The site on this target, a SWIM-type domain-containing protein, posed a problem of mixed chemistry. Its strands exposed hydrophobic side chains beside loops rich in proline, asparagine and charged residues, so a binder had to cover a greasy patch while satisfying the polar groups around it. All structures and binding outcomes here were computed, and none came from an experiment.

Target sequence: MPLPGWKSVSLPAKMIEEIEWIIENRPELGYKTVGSFVTAAVRRMIEQYGPRLEHFNLNENGVMVLDRELKPPPGRILQVYFRPEGVWCEYCESDRCRHVEFALSLPKVQEILRKKGWKVGVS

The starting design was a 65-residue minibinder that met the site with two helices: QEEYTAVDREYIRQFREFIRRHANIIEERAAGMSGAEREAFLREQARVIASQIPQFLEFLRRQRQ

A model of the two together, with the target as the first chain:
């Protein structure tokens, strides 16, 4: 049974055996469990191929967005504000950038704007 | 040993800069208010900022997994 915020996946037994060999025979890599090894490998794939935009700190005034394509590495966090005249990105100084489009794609943001009676997008 | 990584420290730097810019915006808005309206606005903004810190710390934790 997974812990809250956790989900399980299955791996082929031969793959697990190969991971166990690495842990046992390559201790300098610092992996002590199959789980830690798999997590690190998946993290690298997510950083390479995963979503370039993420959000956090969503509230009635705005949302913060991580943009992994902006410098400096590993990415830039930026503020998107919700205003009566529209959603506005502080970093781009624009109401028509990919960060605004991303924020407007979030159902919770649309709900917030609707409850305030504010317009979505540019008319 | 540092509890925060170099990646964590860069995100912390960016978040601190946001807090500073946000505080300036709050002060500018409050300057146009008076009395109870100003006090309620500032109290609400302080509550929002305080709620953002734990969520930012959780964001950092998630980036390290």
């Amino acid at each position: 049974m997974p812990l809250p915020g956790w989900k399980s996946v299955s791996l082929p037994a031969k793959m697990i055996e190969e991971i166990e060999w690495i842990i046992e025979n390559r201790p300098e890599l610092g992996y002590k469990t199959v789980g830690s090894f798999v997590t690190a490998a998946v993290r690298r794939m997510i950083e390479q191929y995963g979503p370039r935009l993420e959000h956090f700190n969503l509230n009635e005034n705005g949302v913060m967005v991580l943009d992994r394509e902006l410098k400096p590495p590993p990415g830039r966090i930026l503020q998107v504000y919700f205003r009566p005249e529209g959603v506005w990105c502080e970093y781009c100084e624009s109401d028509r950038c990919r960060h605004v489009e991303f924020a407007l794609s979030l159902p919770k943001v649309q709900e917030i704007l609707r409850k305030k009676g504010w317009k979505v997008g540019v008319s | 040993q540092e509890e925060y990584t170099a990646v964590d420290r860069e995100y912390i730097r960016q978040f601190r800069e946001f807090i500073r810019r946000h505080a300036n915006i709050i002060e500018e808005r409050a300057a146009g208010m008076s009395g109870a309206e100003r006090e309620a606005f500032l109290r609400e903004q302080a509550r929002v900022i305080a709620s953002q810190i734990p969520q930012f710390l959780e964001f950092l934790r998630r980036q390290r997994q």

A script chose the substitutions, all in the binder. Each candidate was built from and compared with the incumbent, the best design up to that point.

## Candidate 1

F18L+Q45K+F56V changed both helices. F18, on helix 1, had packed on target M64 and Q79. On helix 2, Q45 had grazed target N61 and F56 had packed on the target's own F56. The candidate was a far poorer predicted binder, with no reliable pose. Removing two aromatic rings may have left the hydrophobic patch underfilled.

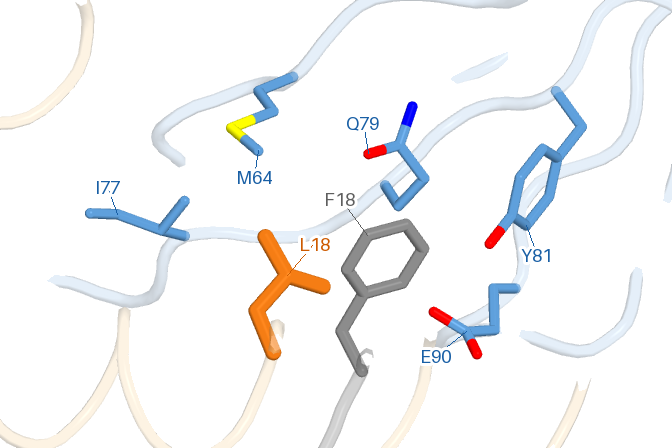
F18L near target M64, I77 and Q79, with the old side chain gray, the new one orange and target residues blue. The close-ups each come from a single predicted structure, whose polar contacts are dashed; only those that persist from model to model count as bonds in the text.

## Candidate 2

In H22R+V48I+Q52E, the old H22 had hydrogen-bonded to target Y81, V48 had brushed target N59 and N61, and Q52 had packed on target N57 and bonded to it through its backbone. This gave a poorer predicted binder. E52 added a hydrogen bond to target N59, but R22 only skimmed target Q79 and Y81, and binder Q14 stopped packing on target R76. Those losses perhaps outweighed the gain.

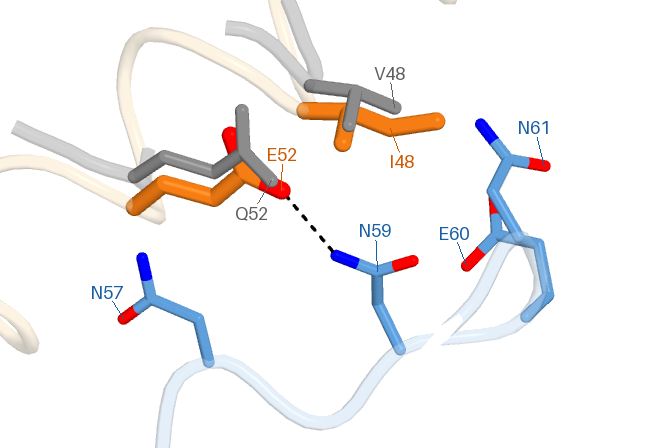
Q52E and V48I beside target N57, N59, E60 and N61.

## Candidate 3

Y11V+Q14W+Q63D replaced three well-connected residues. Y11 had packed on target L66, P74 and I77, Q14 had hydrogen-bonded to the backbone of target G75 and I77, and Q63 had bonded to target E54 and R68. A much poorer predicted binder resulted, and it could not be placed with confidence. Tryptophan cannot reproduce an amide's paired hydrogen bonds, and aspartate near target E54 risks repulsion, so either could have contributed.

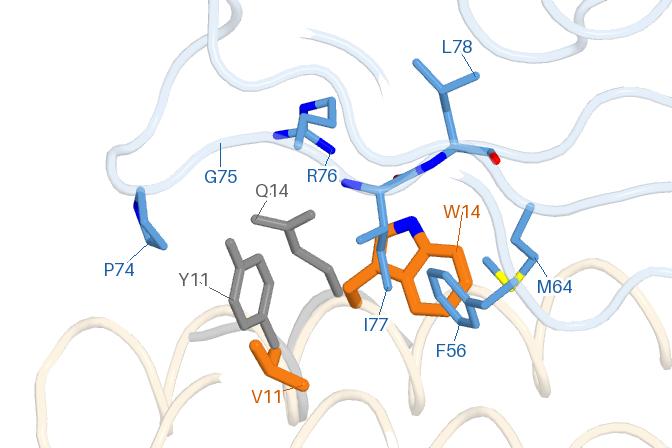
Q14W and Y11V laid onto the incumbent's pose, near target P74, G75, R76 and I77.

## Candidate 4

V48K+F56M+Q65E altered V48's light touch on the target's N59 loop, F56's packing on target F56, and the terminal Q65, whose backbone had bonded to target R43. The candidate was a far poorer predicted binder and had no dependable pose. Flexible methionine may have been a weak stand-in for a flat ring.

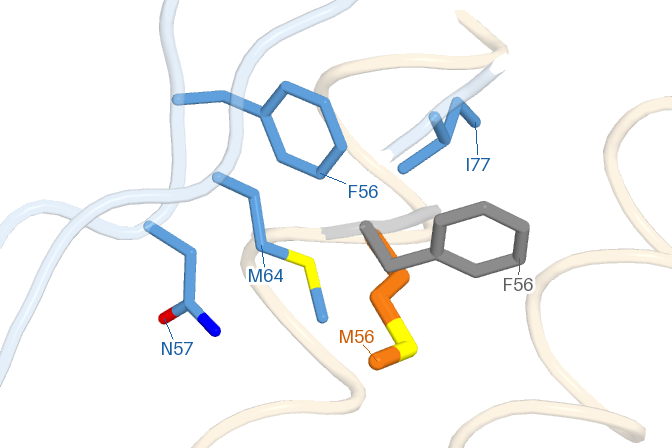
F56M among target F56, N57, M64 and I77.

## Candidate 5

Q45R+F56Y+F59Y acted on helix 2, where Q45 lay just within reach of target N61, both phenylalanines packed on target F56, and F59 also covered target L66 and I77. The outcome was a far poorer predicted binder with an uncertain placement. Tyrosine keeps the ring, but its hydroxyl needs room and a polar partner, which this patch may not have offered.

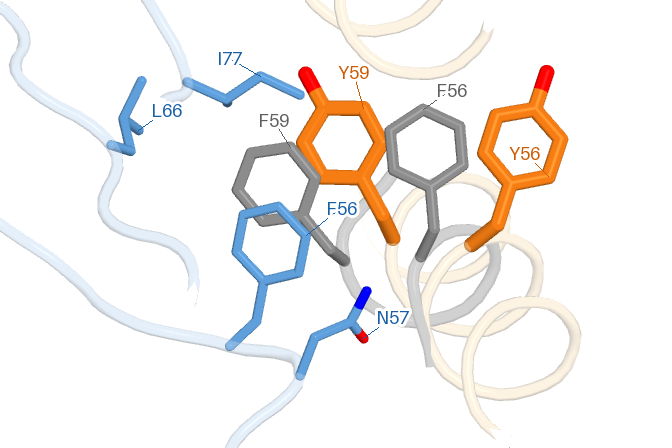
F59Y and F56Y laid onto the incumbent's pose, by target F56, L66 and I77.

## Candidate 6

With E10Y+F18M+F59Y, the contacts at stake were E10's on target P74, F18's on target M64 and Q79, and F59's on target F56, L66 and I77. The three made a much poorer predicted binder, lacking a credible pose. F59Y was shared with candidate 5, which made it a suspect without isolating it.

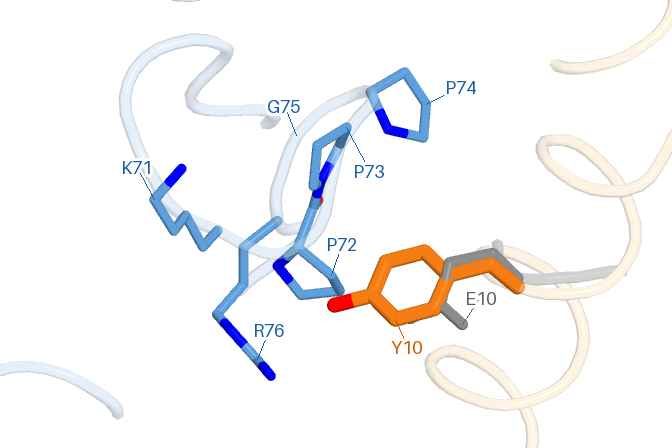
E10Y laid onto the incumbent's pose, beside target P72, P73 and P74.

## Candidate 7

Q14L+F15M+Q45M replaced Q14, bonded to the backbone of target G75 and I77, along with F15, packed on target M64, and Q45, at the fringe of target N61. This was a far poorer predicted binder, and no trustworthy complex emerged. Leucine's side chain makes no hydrogen bonds, so it may have stranded those backbone groups.

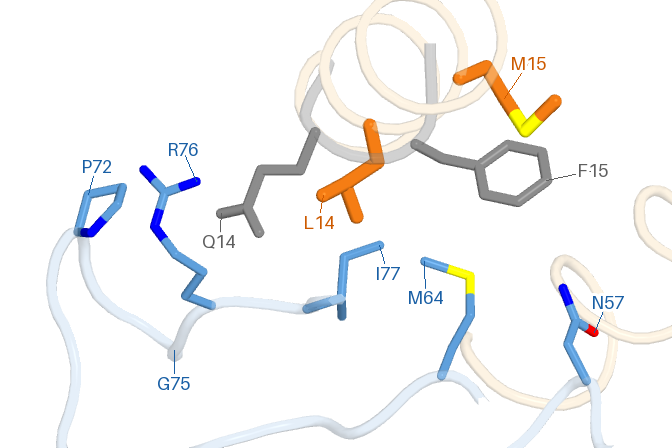
Q14L and F15M laid onto the incumbent's pose, near target M64, G75 and I77.

## Candidate 8

Before R21H+F56L+Q65E, R21 on helix 1 had formed a salt bridge with target E90, F56 had rested on target F56, and Q65's backbone had bonded to target R43. The candidate came out a far poorer predicted binder, without a convincing pose. Histidine, shorter and mostly neutral, was unlikely to keep the bridge, and leucine removed the aromatic pairing.

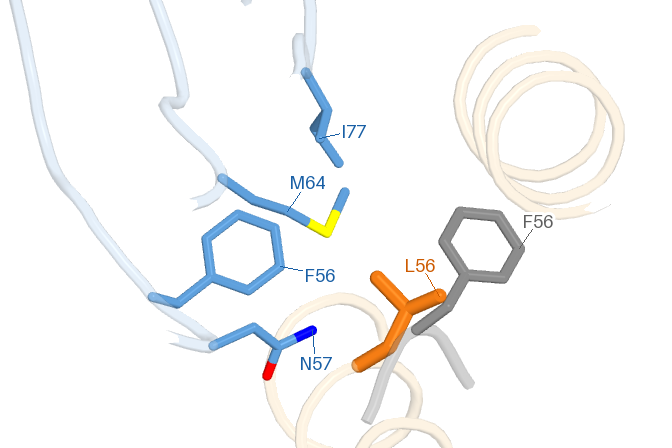
F56L facing target F56, M64 and I77.

## Candidate 9

Q14L+Q45Y+F56M involved Q14's bonds to the target backbone, Q45's faint contact with target N61, and F56's packing on target F56. Together they yielded a much poorer predicted binder whose position was unresolved. A polar anchor and a hydrophobic one were probably lost at once.

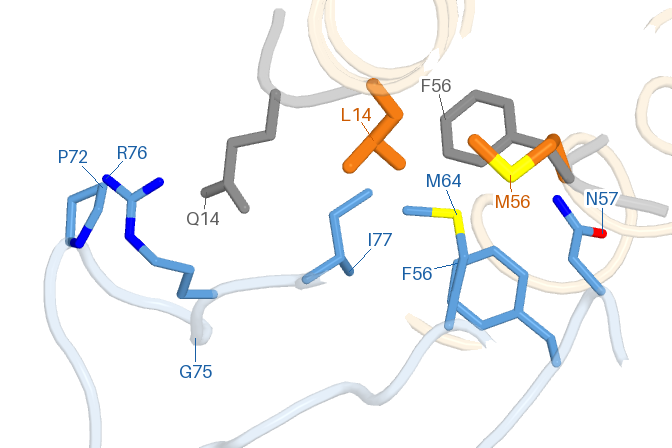
Q14L and F56M laid onto the incumbent's pose, near target F56, G75 and I77.

## Candidate 10

In V7A+Y11L+E44R, V7 on helix 1 had packed on target P74, Y11 had covered target L66, P74 and I77, and E44 on helix 2 had made no steady contact. The candidate was a better predicted binder and became the incumbent. A7 and L11 both packed on target P74, though L11 gave up tyrosine's other contacts, and R44 formed a salt bridge with target E60. The charge reversal plausibly helped, but its share could not be separated.

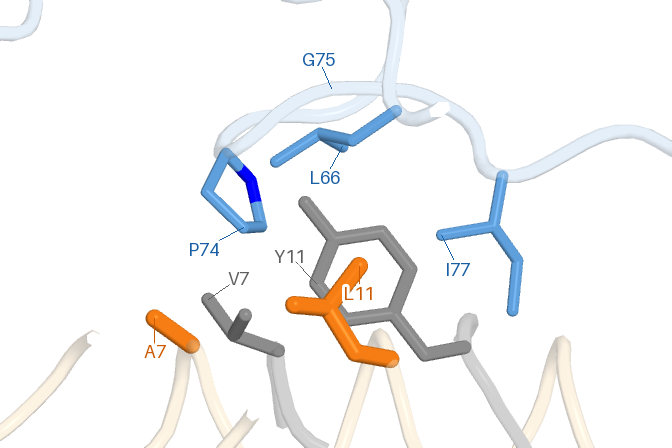
Y11L and V7A near target L66, P74 and I77.

## Candidate 11

F18H+F56Y+F59L exchanged three phenylalanines. In the new incumbent, F18 packed on target M64 and Q79, F56 on target F56, and F59 on target E54, F56 and L66. A far poorer predicted binder followed, with no settled pose. Two more polar rings and a smaller side chain probably matched the hydrophobic surface badly.

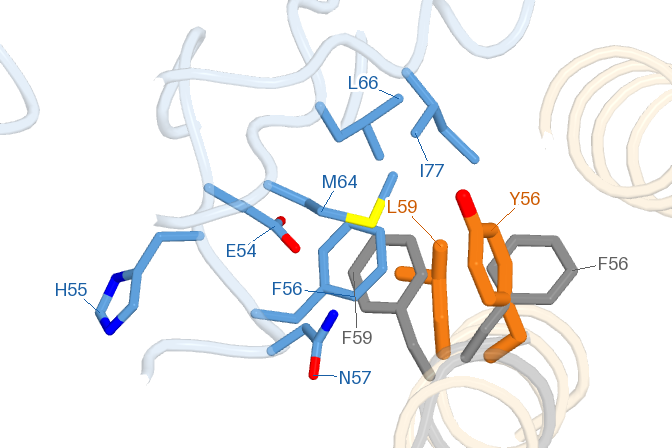
F59L and F56Y against target E54, F56, L66 and I77.

## Candidate 12

F18Y+R44Y+F59M changed F18 over target M64 and Q79, R44 in its bridge to target E60, and F59 over target E54, F56 and L66. It was a far poorer predicted binder. Y18 kept its packing and added a hydrogen bond to target Q79, but Y44 had no steady partner and M59 packed only on target F56. One new bond apparently could not repay the lost bridge and coverage.

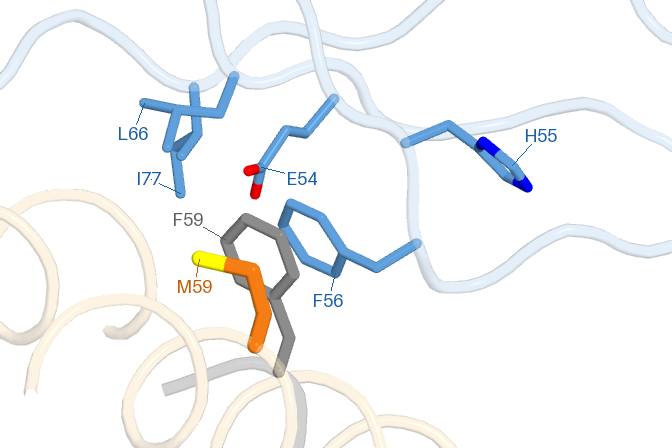
F59M near target E54, F56 and L66.

## Candidate 13

For T5V+R21M+F56W, the loop residue T5 had no regular target contact, R21 paired with target E90, and F56 packed on target F56. The change produced a much poorer predicted binder that found no reliable placement. Methionine could not form the salt bridge, and tryptophan may have been too bulky for a space that suited phenylalanine.

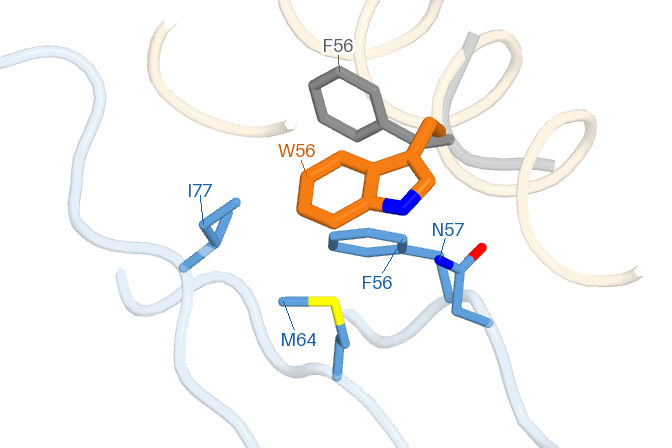
F56W laid onto the incumbent's pose, among target F56, N57, M64 and I77.

## Candidate 14

F18L+V48I+Q52E recombined earlier substitutions. F18 had packed on target M64 and Q79, V48 had grazed target N59, E60 and N61, and Q52 had held target N57. This proved a better predicted binder, and all three were carried forward.

L18 packed on target M64, I77 and L78, I48 packed on target N59 and E60, and E52 kept the N57 contacts while bonding to target N59. Binder L11 gained target I77, and binder F15 traded that contact for target F56. Branched side chains seemingly fitted these surfaces well. In hindsight, the setbacks of candidates 1 and 2 probably came from their other substitutions or the earlier background.

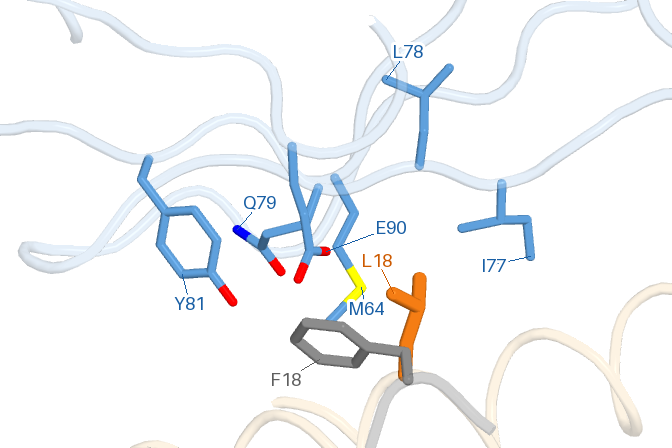
F18L among target M64, I77, L78 and Q79.

## Candidate 15

Y4F+H22K+F41Y changed two residues without steady target contacts, Y4 in a loop and F41 on helix 2, plus H22, which by now only brushed target N61. The result was a better predicted binder and the next incumbent. K22 packed on and hydrogen-bonded to target Q79, while F4 and Y41 still had no steady partner. Binder F15, I48 and Q55 lost packing on target F56, N59 and N57, respectively. Lysine's bond may have helped, but the contacts only partly explained the gain.

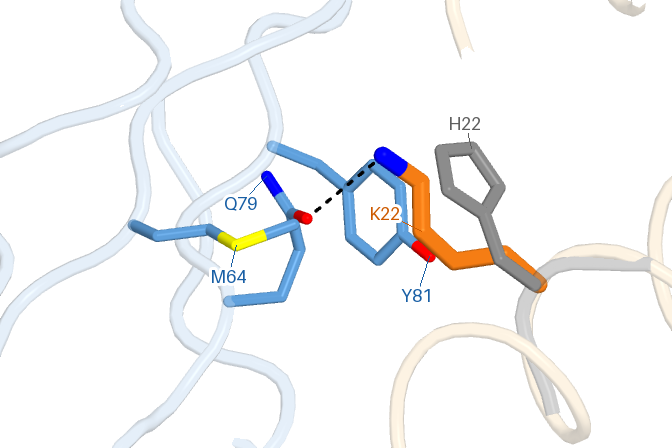
H22K near target M64, Q79 and Y81, with the earlier binder laid onto the candidate's pose.

## Candidate 16

Ahead of E10D+I19K+F59L, E10 had packed on target P72 and P74, I19 on helix 1 had skimmed target M64, and F59 had spanned target E54, F56 and L66. The candidate was a poorer predicted binder. D10 hardly reached target P74, K19 had no steady contact, and L59 kept only target F56. Binder I48 and Q55 regained contacts with target N59 and N57, but that apparently did not offset the shorter reach at positions 10 and 59.

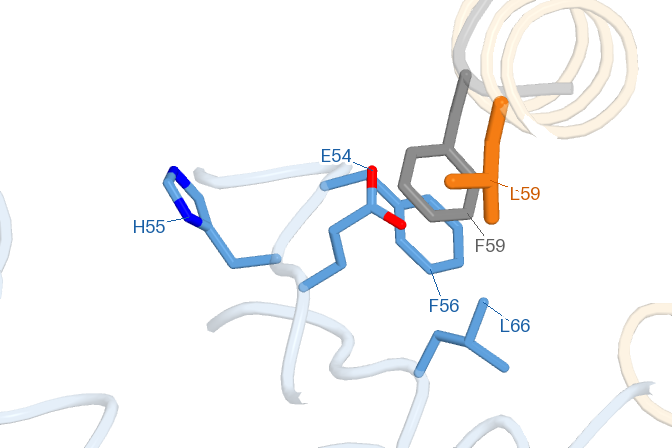
F59L beside target E54, F56 and L66.

## Candidate 17

E10Q+I19L+F59T revisited E10 on the target's prolines, I19 at the edge of target M64, and F59 across target E54, F56 and L66. It gave a far poorer predicted binder with no secure pose. Small, polar threonine was the least conservative change and the likeliest cause.

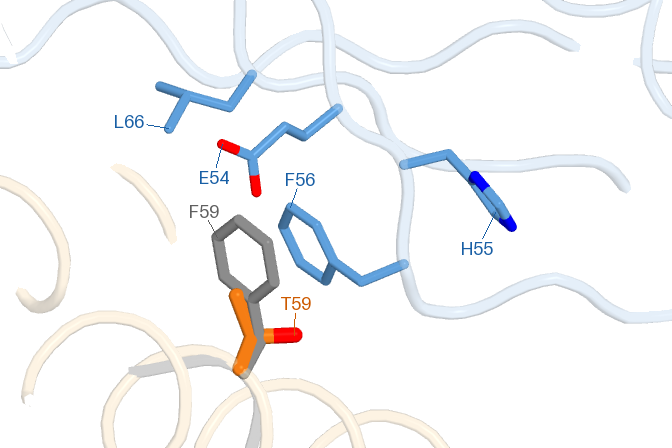
F59T laid onto the incumbent's pose, near target E54, F56 and L66.

## What the predictions favored

Candidate 15 was the best overall, a far better predicted binder than the start, with a confidently modelled interface. It carried Y4F+V7A+Y11L+F18L+H22K+F41Y+E44R+V48I+Q52E.

Final sequence: QEEFTAADRELIRQFRELIRRKANIIEERAAGMSGAEREAYLRRQARIIASEIPQFLEFLRRQRQ

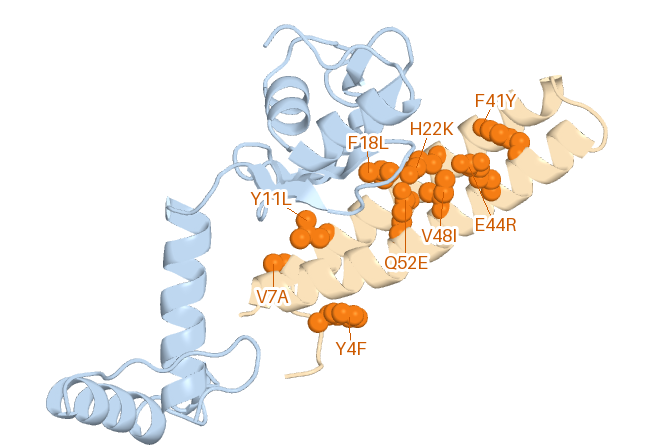
The final complex, with the target pale blue, the binder pale orange and side chains that differ from the start as orange spheres.

The predictions favored phenylalanine at binder positions 56 and 59, covering target F56, L66 and I77, and glutamine at 14, bonded to the backbone of target G75 and I77. Every candidate that changed one of these was a poorer predicted binder, though none changed it alone. Nearby, leucine suited binder position 11, against target P74 and I77, and position 18, against target M64, I77 and L78, while binder F15 also covered target M64.

Around that core, the favored design paired binder R21 and R44 with target E90 and E60. It hydrogen-bonded binder K22 to target Q79, E52 to N57 and N59, and Q63 to E54 and R68, with binder E10 packed on the target's prolines and I48 on target E60. The changes to avoid, on these predictions, were resizing or hydroxylating the rings at binder 56 and 59, putting a hydrophobic residue at 14, and giving up either salt bridge.